# Minibinder variants against a bacterial zinc-ribbon domain-containing protein

An arginine lying between two cysteine pairs marked one end of the site on the target, a bacterial zinc-ribbon domain-containing protein. The 71-residue minibinder ran its first strand past this basic patch toward a hydrophobic surface, where its helix also rested. All structures and outcomes here came from computation, and no affinity was measured.

Target sequence: MRLVLFKKGGPMEITEVRISLRGGEGRKLKSYATVTFDNAFVVRNIKVVEGNAGLFVAMPARKVKQFCPRCGKRVDVGSRYCNWCGVQLPAPPKDLTKERQSTHQDLAHPINQEFRDYLQNKVLEAYYREKEKEEQREKISPGEGSSEPSPA

Starting design: GIAYGIEYEFDVEYKDKNGERKEATVIFIVERRDGRYRFYPEPLSVENPEDILPYLQIFMEMMKAYFELPQ

In silico complex, binder last:
């Protein structure tokens, strides 16, 4: 399947995916992924995460900023003063201090499900290939030295 | 009112006009002001901004397709 992305000059194609596994059982973050488009544009920091319905691809964690009322530049929420122009900033809004379900508020659902499926399929295929390589290496050296069992 | 932004930070590589690999950081910004949303990239550490512009357009379409709500 060739996904057509909105690009002036032609369609965009994923030409390579590199996986950096994040070890440890029980972790939701399974790997980082680096995706190359058209052999030319590389995007890092894409994640493979285990959710309730299996693995999925996620974007980097978000950071919340506010805009300085004097100079318009972005500053960290909660700052007392703008680090750009020095003006005193208003107190943080209370709805930003309320408990948030960031996983529900972080991502919009995609308009183009074909692109999401294309990206996810390419990244997960690369993930499973890299996991298979790791499992083969573990078969060769199952004992990595001293044990750290709780029971003894 | 009050305007707030959400940043998603990406490390990217691109090829400049000479075919050489360059690195940059692209911040995808979701700005909310008075119930309105704007989406735009902000490249950082780019020597020649014209060389990354075509890729920023592709990046923006990718991010909008991934983040945009149809509802």
């Amino acid at each position: 399947m060739r996904l057509v992305l909105f690009k002036k000059g032609g369609p965009m194609e994923i030409t390579e995916v590199r996986i950096s596994l994040r070890g440890g059982e029980g972790r939701k973050l399974k790997s980082y992924a680096t995706v190359t488009f058209d052999n030319a544009f590389v995007v890092r920091n894409i994640k493979v995460v285990e959710g309730n319905a299996g693995l999925f691809v996620a974007m980097p964690a978000r950071k919340v900023k506010q805009f300085c009322p004097r100079c318009g530049k972005r500053v960290d929420v909660g700052s007392r003063y703008c680090n750009w122009c020095g003006v005193q900033l208003p107190a943080p809004p209370k709805d930003l201090t309320k408990e948030r379900q960031s996983t529900h508020q972080d991502l919009a659902h995609p308009i183009n499900q074909e692109f999401r499926d294309y990206l996810q399929n390419k990244v997960l295929e690369a993930y499973y290939r890299e996991k298979e390589k790791e499992e083969q290496r573990e078969k060769i050296s199952p004992g990595e030295g001293s044990s750290e069992p709780s029971p003894a | 009112g009050i305007a707030y932004g959400i940043e998603y930070e990406f490390d990217v590589e691109y090829k400049d006009k000479n075919g050489e690999r360059k690195e940059a950081t692209v911040i995808f910004i979701v700005e909310r002001r008075d119930g309105r949303y704007r989406f735009y990239p902000e490249p950082l550490s780019v020597e020649n901004p014209e060389d990354i512009l075509p890729y920023l357009q592709i990046f923006m379409e990718m991010m909008k397709a991934y983040f945009e709500l149809p509802q």

Each variant was made from the template, meaning the best design up to that point.

## The middle of the first strand

F10H replaced a binder phenylalanine that lay against the target's Val43, Met59 and Pro60. Predicted binding was much weaker, and the variant could not be placed reliably on the target. Histidine was probably too polar for this hydrophobic patch, despite its ring.

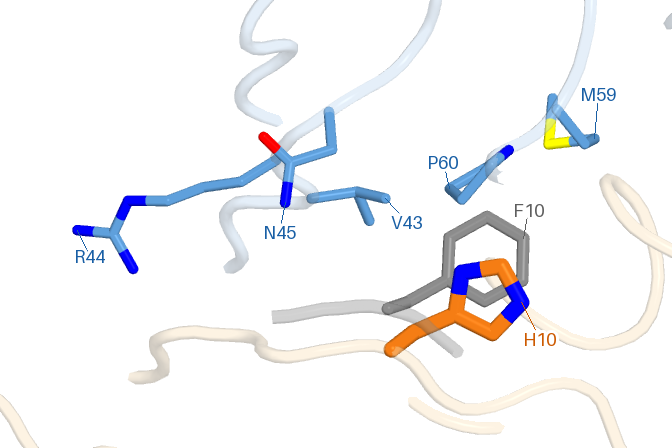
F10H, with the old side chain gray, the new one orange, and target residues including Val43, Met59 and Pro60 blue. Dashes in these pictures mark polar contacts in a single prediction; some don't hold up in repeat predictions, and the text doesn't count them.

A3V+F10N changed the same phenylalanine along with binder Ala3, which touched target Phe67 and shared a backbone hydrogen bond with it. This variant was expected to be a much weaker binder. No dependable pose emerged. The changes were not separated, but another polar replacement for binder Phe10 was the likelier cause.

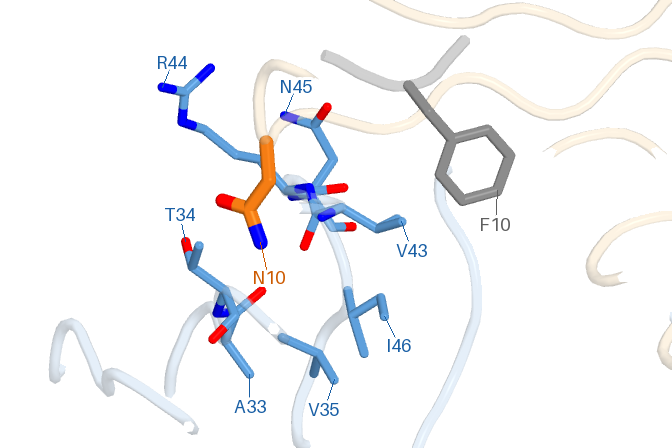
F10N, laid onto the earlier design's pose, near target Val35, Val43 and Ile46.

## The sheet and the helix

Y14L+I29E altered binder Tyr14, which only grazed target Ala40 and Phe41, and binder Ile29, which rested on target Arg74. Predicted binding was weaker. The leucine met target Phe41 and the glutamate paired with target Lys65, but binder Glu42 lost its salt bridge to Arg74. Disturbing the contacts around that arginine may have outweighed the gains, though either change could have been responsible.

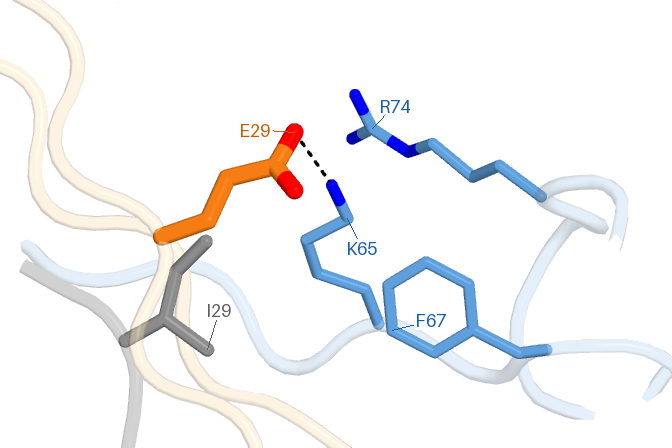
I29E with target Lys65, Phe67 and Arg74.

In Q57F+F67R, binder Gln57 had no lasting partner, while the binder's own Phe67, just past the helix, touched target Leu107. Predicted binding was essentially unchanged, and the starting design remained the template. The new phenylalanine reached target Leu5 and Phe6, and the arginine kept the Leu107 contact while hydrogen bonding to the target backbone at Asp106. Losses elsewhere, including the salt bridge from binder Glu9 to target Lys63, possibly offset these additions.

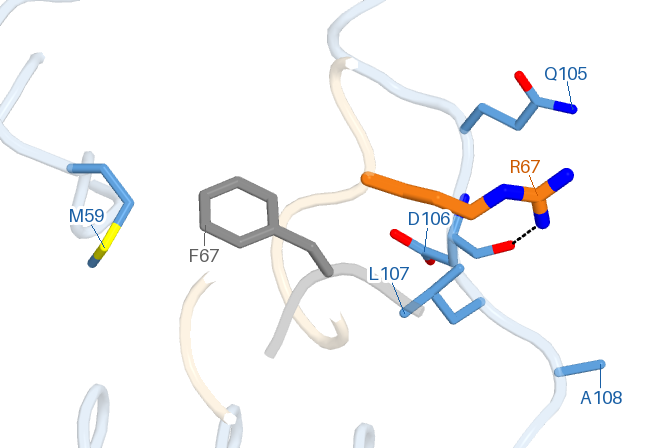
F67R with target Met59, Asp106 and Leu107.

R21M+F67Y replaced binder Arg21, which made no consistent contact, and the same phenylalanine beside target Leu107. The result was expected to be a stronger binder and became the template. The tyrosine lay against target Met59, the methionine brushed target Ala40 and Val42, and binder Lys15 gained a backbone hydrogen bond with Ala40. Longer strand pairing may explain the gain, but neither change could be credited alone.

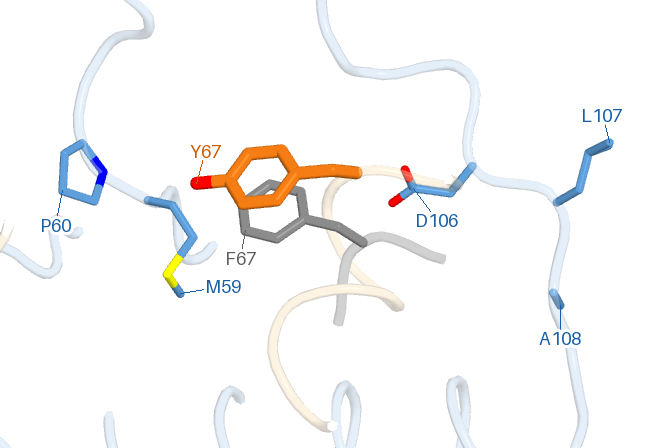
F67Y with target Met59, Pro60 and Leu107.

F59Y added a hydroxyl to a ring on the binder's helix that contacted target Phe41 and Val43. Predicted binding weakened. The tyrosine retained only Phe41, suggesting that a polar tip fitted poorly among these hydrophobic side chains.

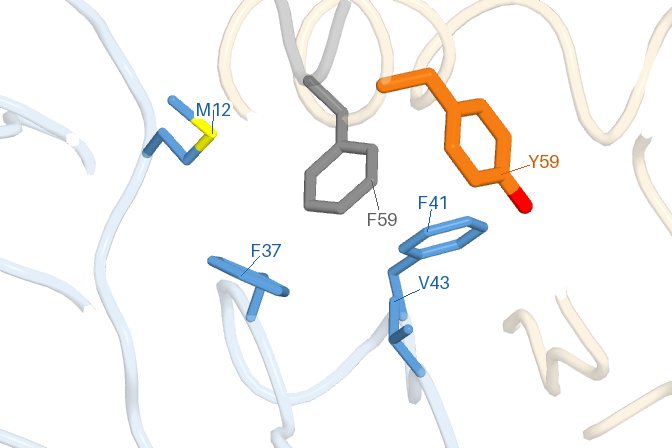
F59Y with target Met12, Phe37, Phe41 and Val43.

## The basic stretch of the target

E9D+D51V shortened binder Glu9, which formed a salt bridge with target Lys63, and replaced binder Asp51, which had no regular target partner. The variant was expected to be a weaker binder. The salt bridge survived and the valine made no lasting contact, so the contacts left this result unexplained.

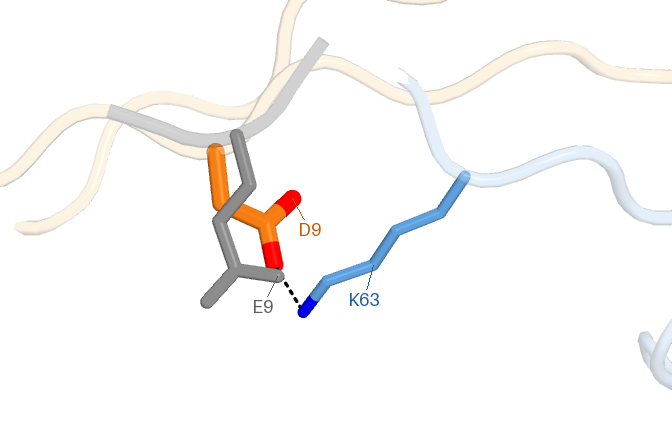
E9D with target Lys63.

Y8W+Q57I enlarged binder Tyr8, which leaned on target Arg62, and made the unengaged binder Gln57 hydrophobic. Predicted binding stayed about level, so the template was kept. Tryptophan held the same contact, and isoleucine reached target Phe6. As with Q57F, reaching that part of the target brought no evident benefit, although neither change was tested alone.

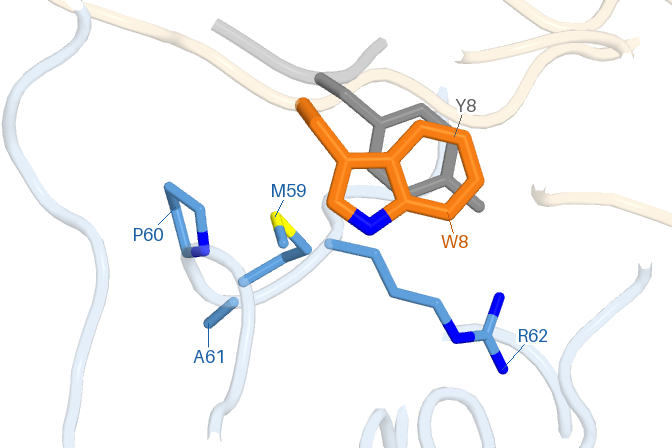
Y8W with the target stretch from Met59 to Arg62.

E7L+E9K removed the acidic side chains of binder Glu7, paired with target Lys65 and Arg74, and binder Glu9, paired with target Lys63. Predicted binding was weaker. Leucine preserved the backbone hydrogen bond to Lys63, but the salt bridges disappeared, the new lysine only skimmed target Pro60 and Ala61, and the binder shifted. This basic surface probably favored negative charge opposite it.

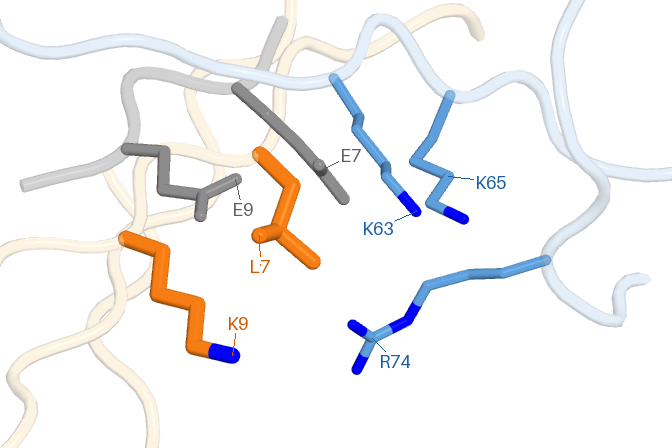
E7L+E9K with target Lys63, Lys65 and Arg74.

## The ends of the helix

Y55V+L56H changed binder Tyr55, which covered target Ala40 and Phe41, and its neighbor Leu56, which had no persistent target contact. Predicted binding was much weaker, with no trustworthy placement of the binder. Valine may have been too small to cover the patch, or histidine may have unsettled the binder's own fold.

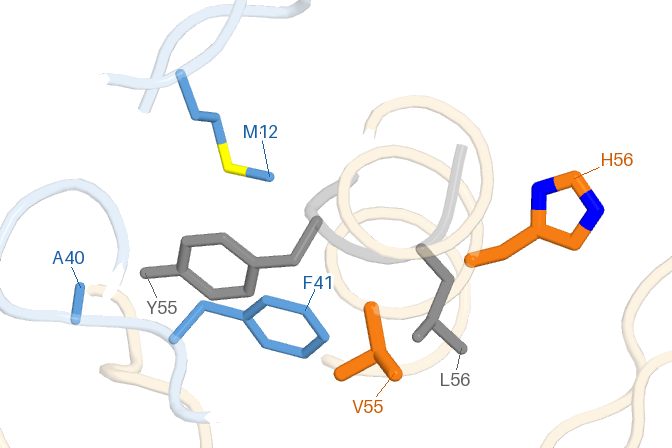
Y55V+L56H, laid onto the earlier design's pose, near target Met12, Ala40 and Phe41.

Y66F took the hydroxyl off binder Tyr66, which sat against target Met59, Arg116 and Leu119. The variant was expected to bind about as well as the template and was not carried forward. Phenylalanine kept those partners and also touched target Val57, suggesting that the ring mattered more than the hydroxyl.

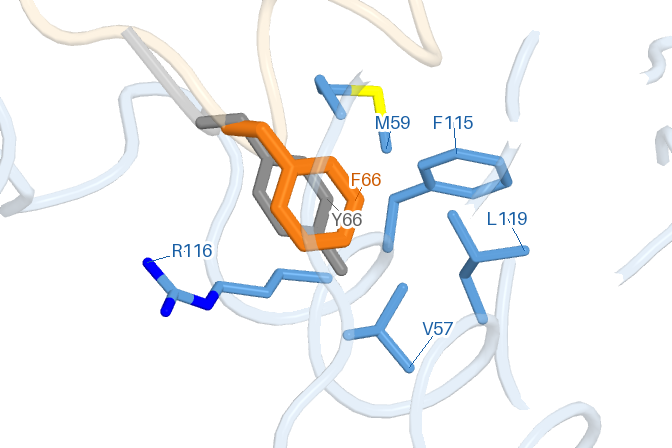
Y66F with target Val57, Met59, Arg116 and Leu119.

## Around target Phe67

A3D put an acid in place of binder Ala3, which touched target Phe67 and hydrogen bonded to its backbone. Predicted binding was stronger, and this variant became the template. Aspartate stayed against Phe67 without the backbone bond, while binder Arg33 gained a hydrogen bond to the backbone of target Gly72. The negative charge may have suited the basic surroundings or helped position Arg33.

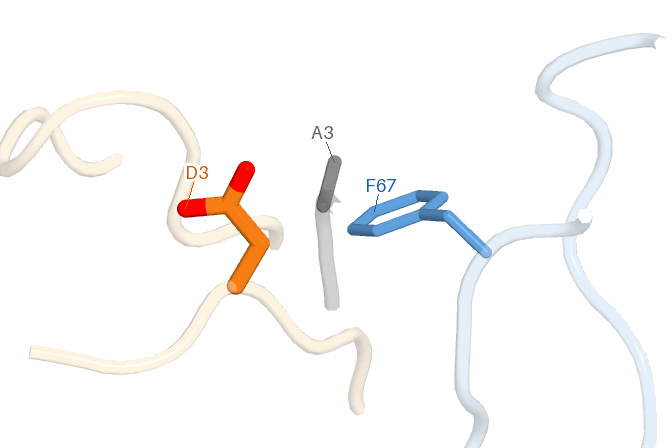
A3D with target Phe67.

R33E reversed the charge of binder Arg33, which lay on target Phe67 as well as bonding to Gly72. The variant was expected to be a weaker binder. Glutamate found no stable partner, and binder Asp3 lost its contact with target Phe67, although binder Ile2 gained one. Arginine's reach and ability to donate hydrogen bonds were probably useful here.

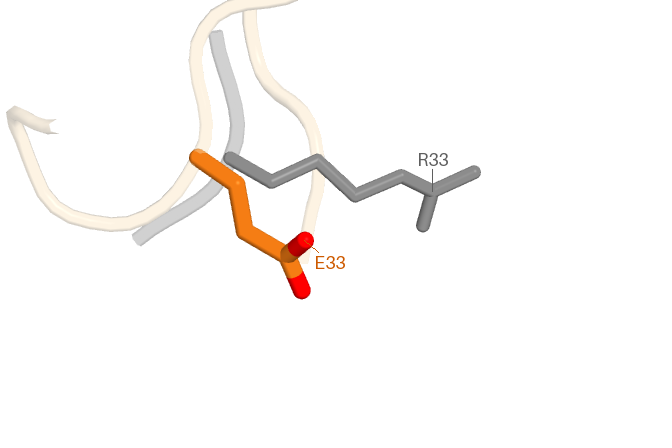
R33E, with the old binder laid onto the new pose.

D3L exchanged binder Asp3, resting on target Phe67, for a hydrophobic residue of similar size. Predicted binding was weaker. The backbone hydrogen bond returned, but binder Arg33 came off target Phe67 and binder Glu31 lost its salt bridge to target Arg74. Aspartate's advantage over both alanine and leucine therefore seemed to lie in supporting nearby contacts.

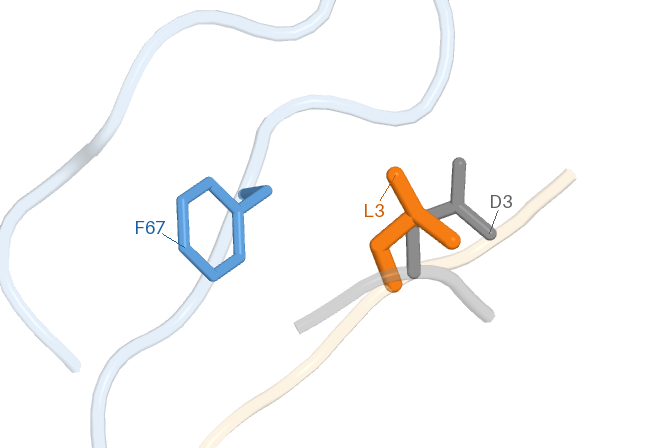
D3L near target Phe67, with the old binder laid onto the new pose.

## The third strand and the helix face

Y40Q+I58M changed binder Tyr40, hydrogen bonded to target Arg74, and binder Ile58, nestled among target Met12, Phe37 and Phe41. The pair was expected to give a weaker binder. Glutamine did not hold the arginine, and methionine kept Met12 but traded Phe37 and Phe41 for target Phe6. Either the lost bond or the altered hydrophobic fit could have accounted for this.

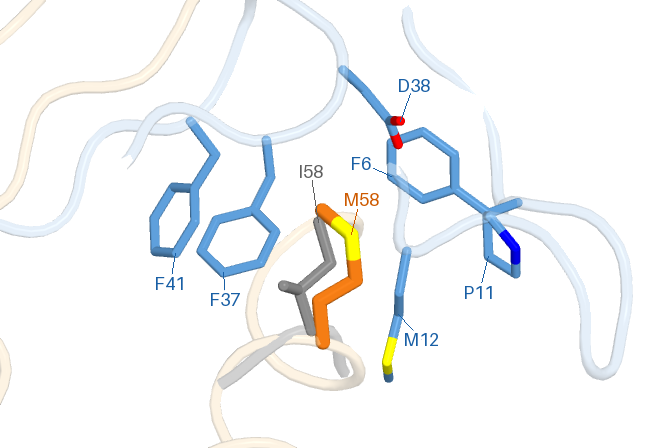
I58M with target Phe6, Met12, Phe37 and Phe41.

A65R introduced a long, charged side chain at binder Ala65, which abutted target Arg116. Predicted binding weakened. The new residue made a backbone hydrogen bond with target Asn112, but the pose moved, separating binder Ile58 from target Phe37 and binder Met62 from target Leu119. Bulk or like-charge repulsion near Arg116 may have displaced the helix.

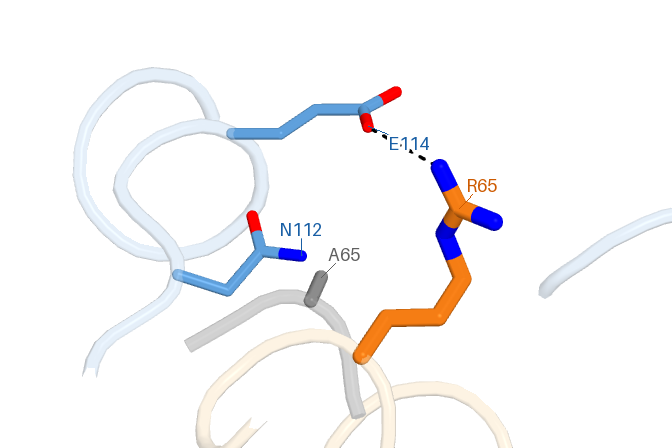
A65R near target Asn112 and Glu114, with the old binder laid onto the new pose.

## The whole interface

The best design carried A3D+R21M+F67Y. It was expected to be a much stronger binder than the starting design, and its interface was modelled with confidence.

Final design: GIDYGIEYEFDVEYKDKNGEMKEATVIFIVERRDGRYRFYPEPLSVENPEDILPYLQIFMEMMKAYYELPQ

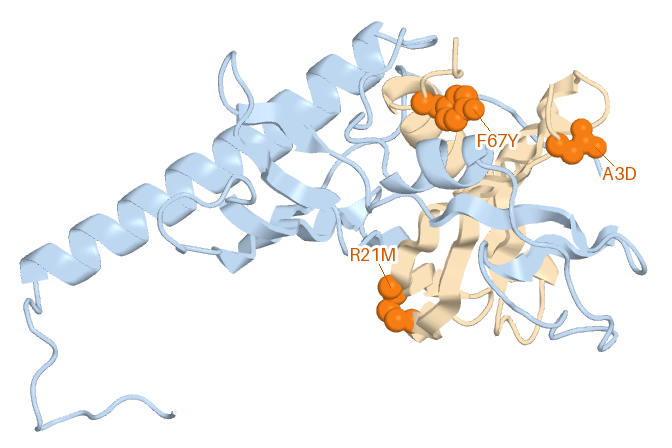
The final complex, with the target pale blue, the binder pale orange and the side chains changed by A3D+R21M+F67Y as orange spheres.

The predictions favored a binder strand that paired with the target backbone at Lys63 and Lys65 and again at Ala40, Val42 and Arg44, with a nonpolar ring at binder position 10. Facing the target's Lys63, Lys65 and Arg74, they favored keeping binder glutamates 7, 9, 31 and 42. Near target Phe67, the preferred binder residues were Asp3 and Arg33.

On the binder's helix, the predictions favored hydrophobic cover of target Phe41 by Tyr55, Ile58 and Phe59, a small residue at position 65, and either tyrosine or phenylalanine at 66. Binder Met21 and Tyr67 were supported only as a pair. The changes to avoid were polar groups at binder positions 10 and 59, loss of the acids facing the basic patch, charge reversal at 33, and arginine at 65.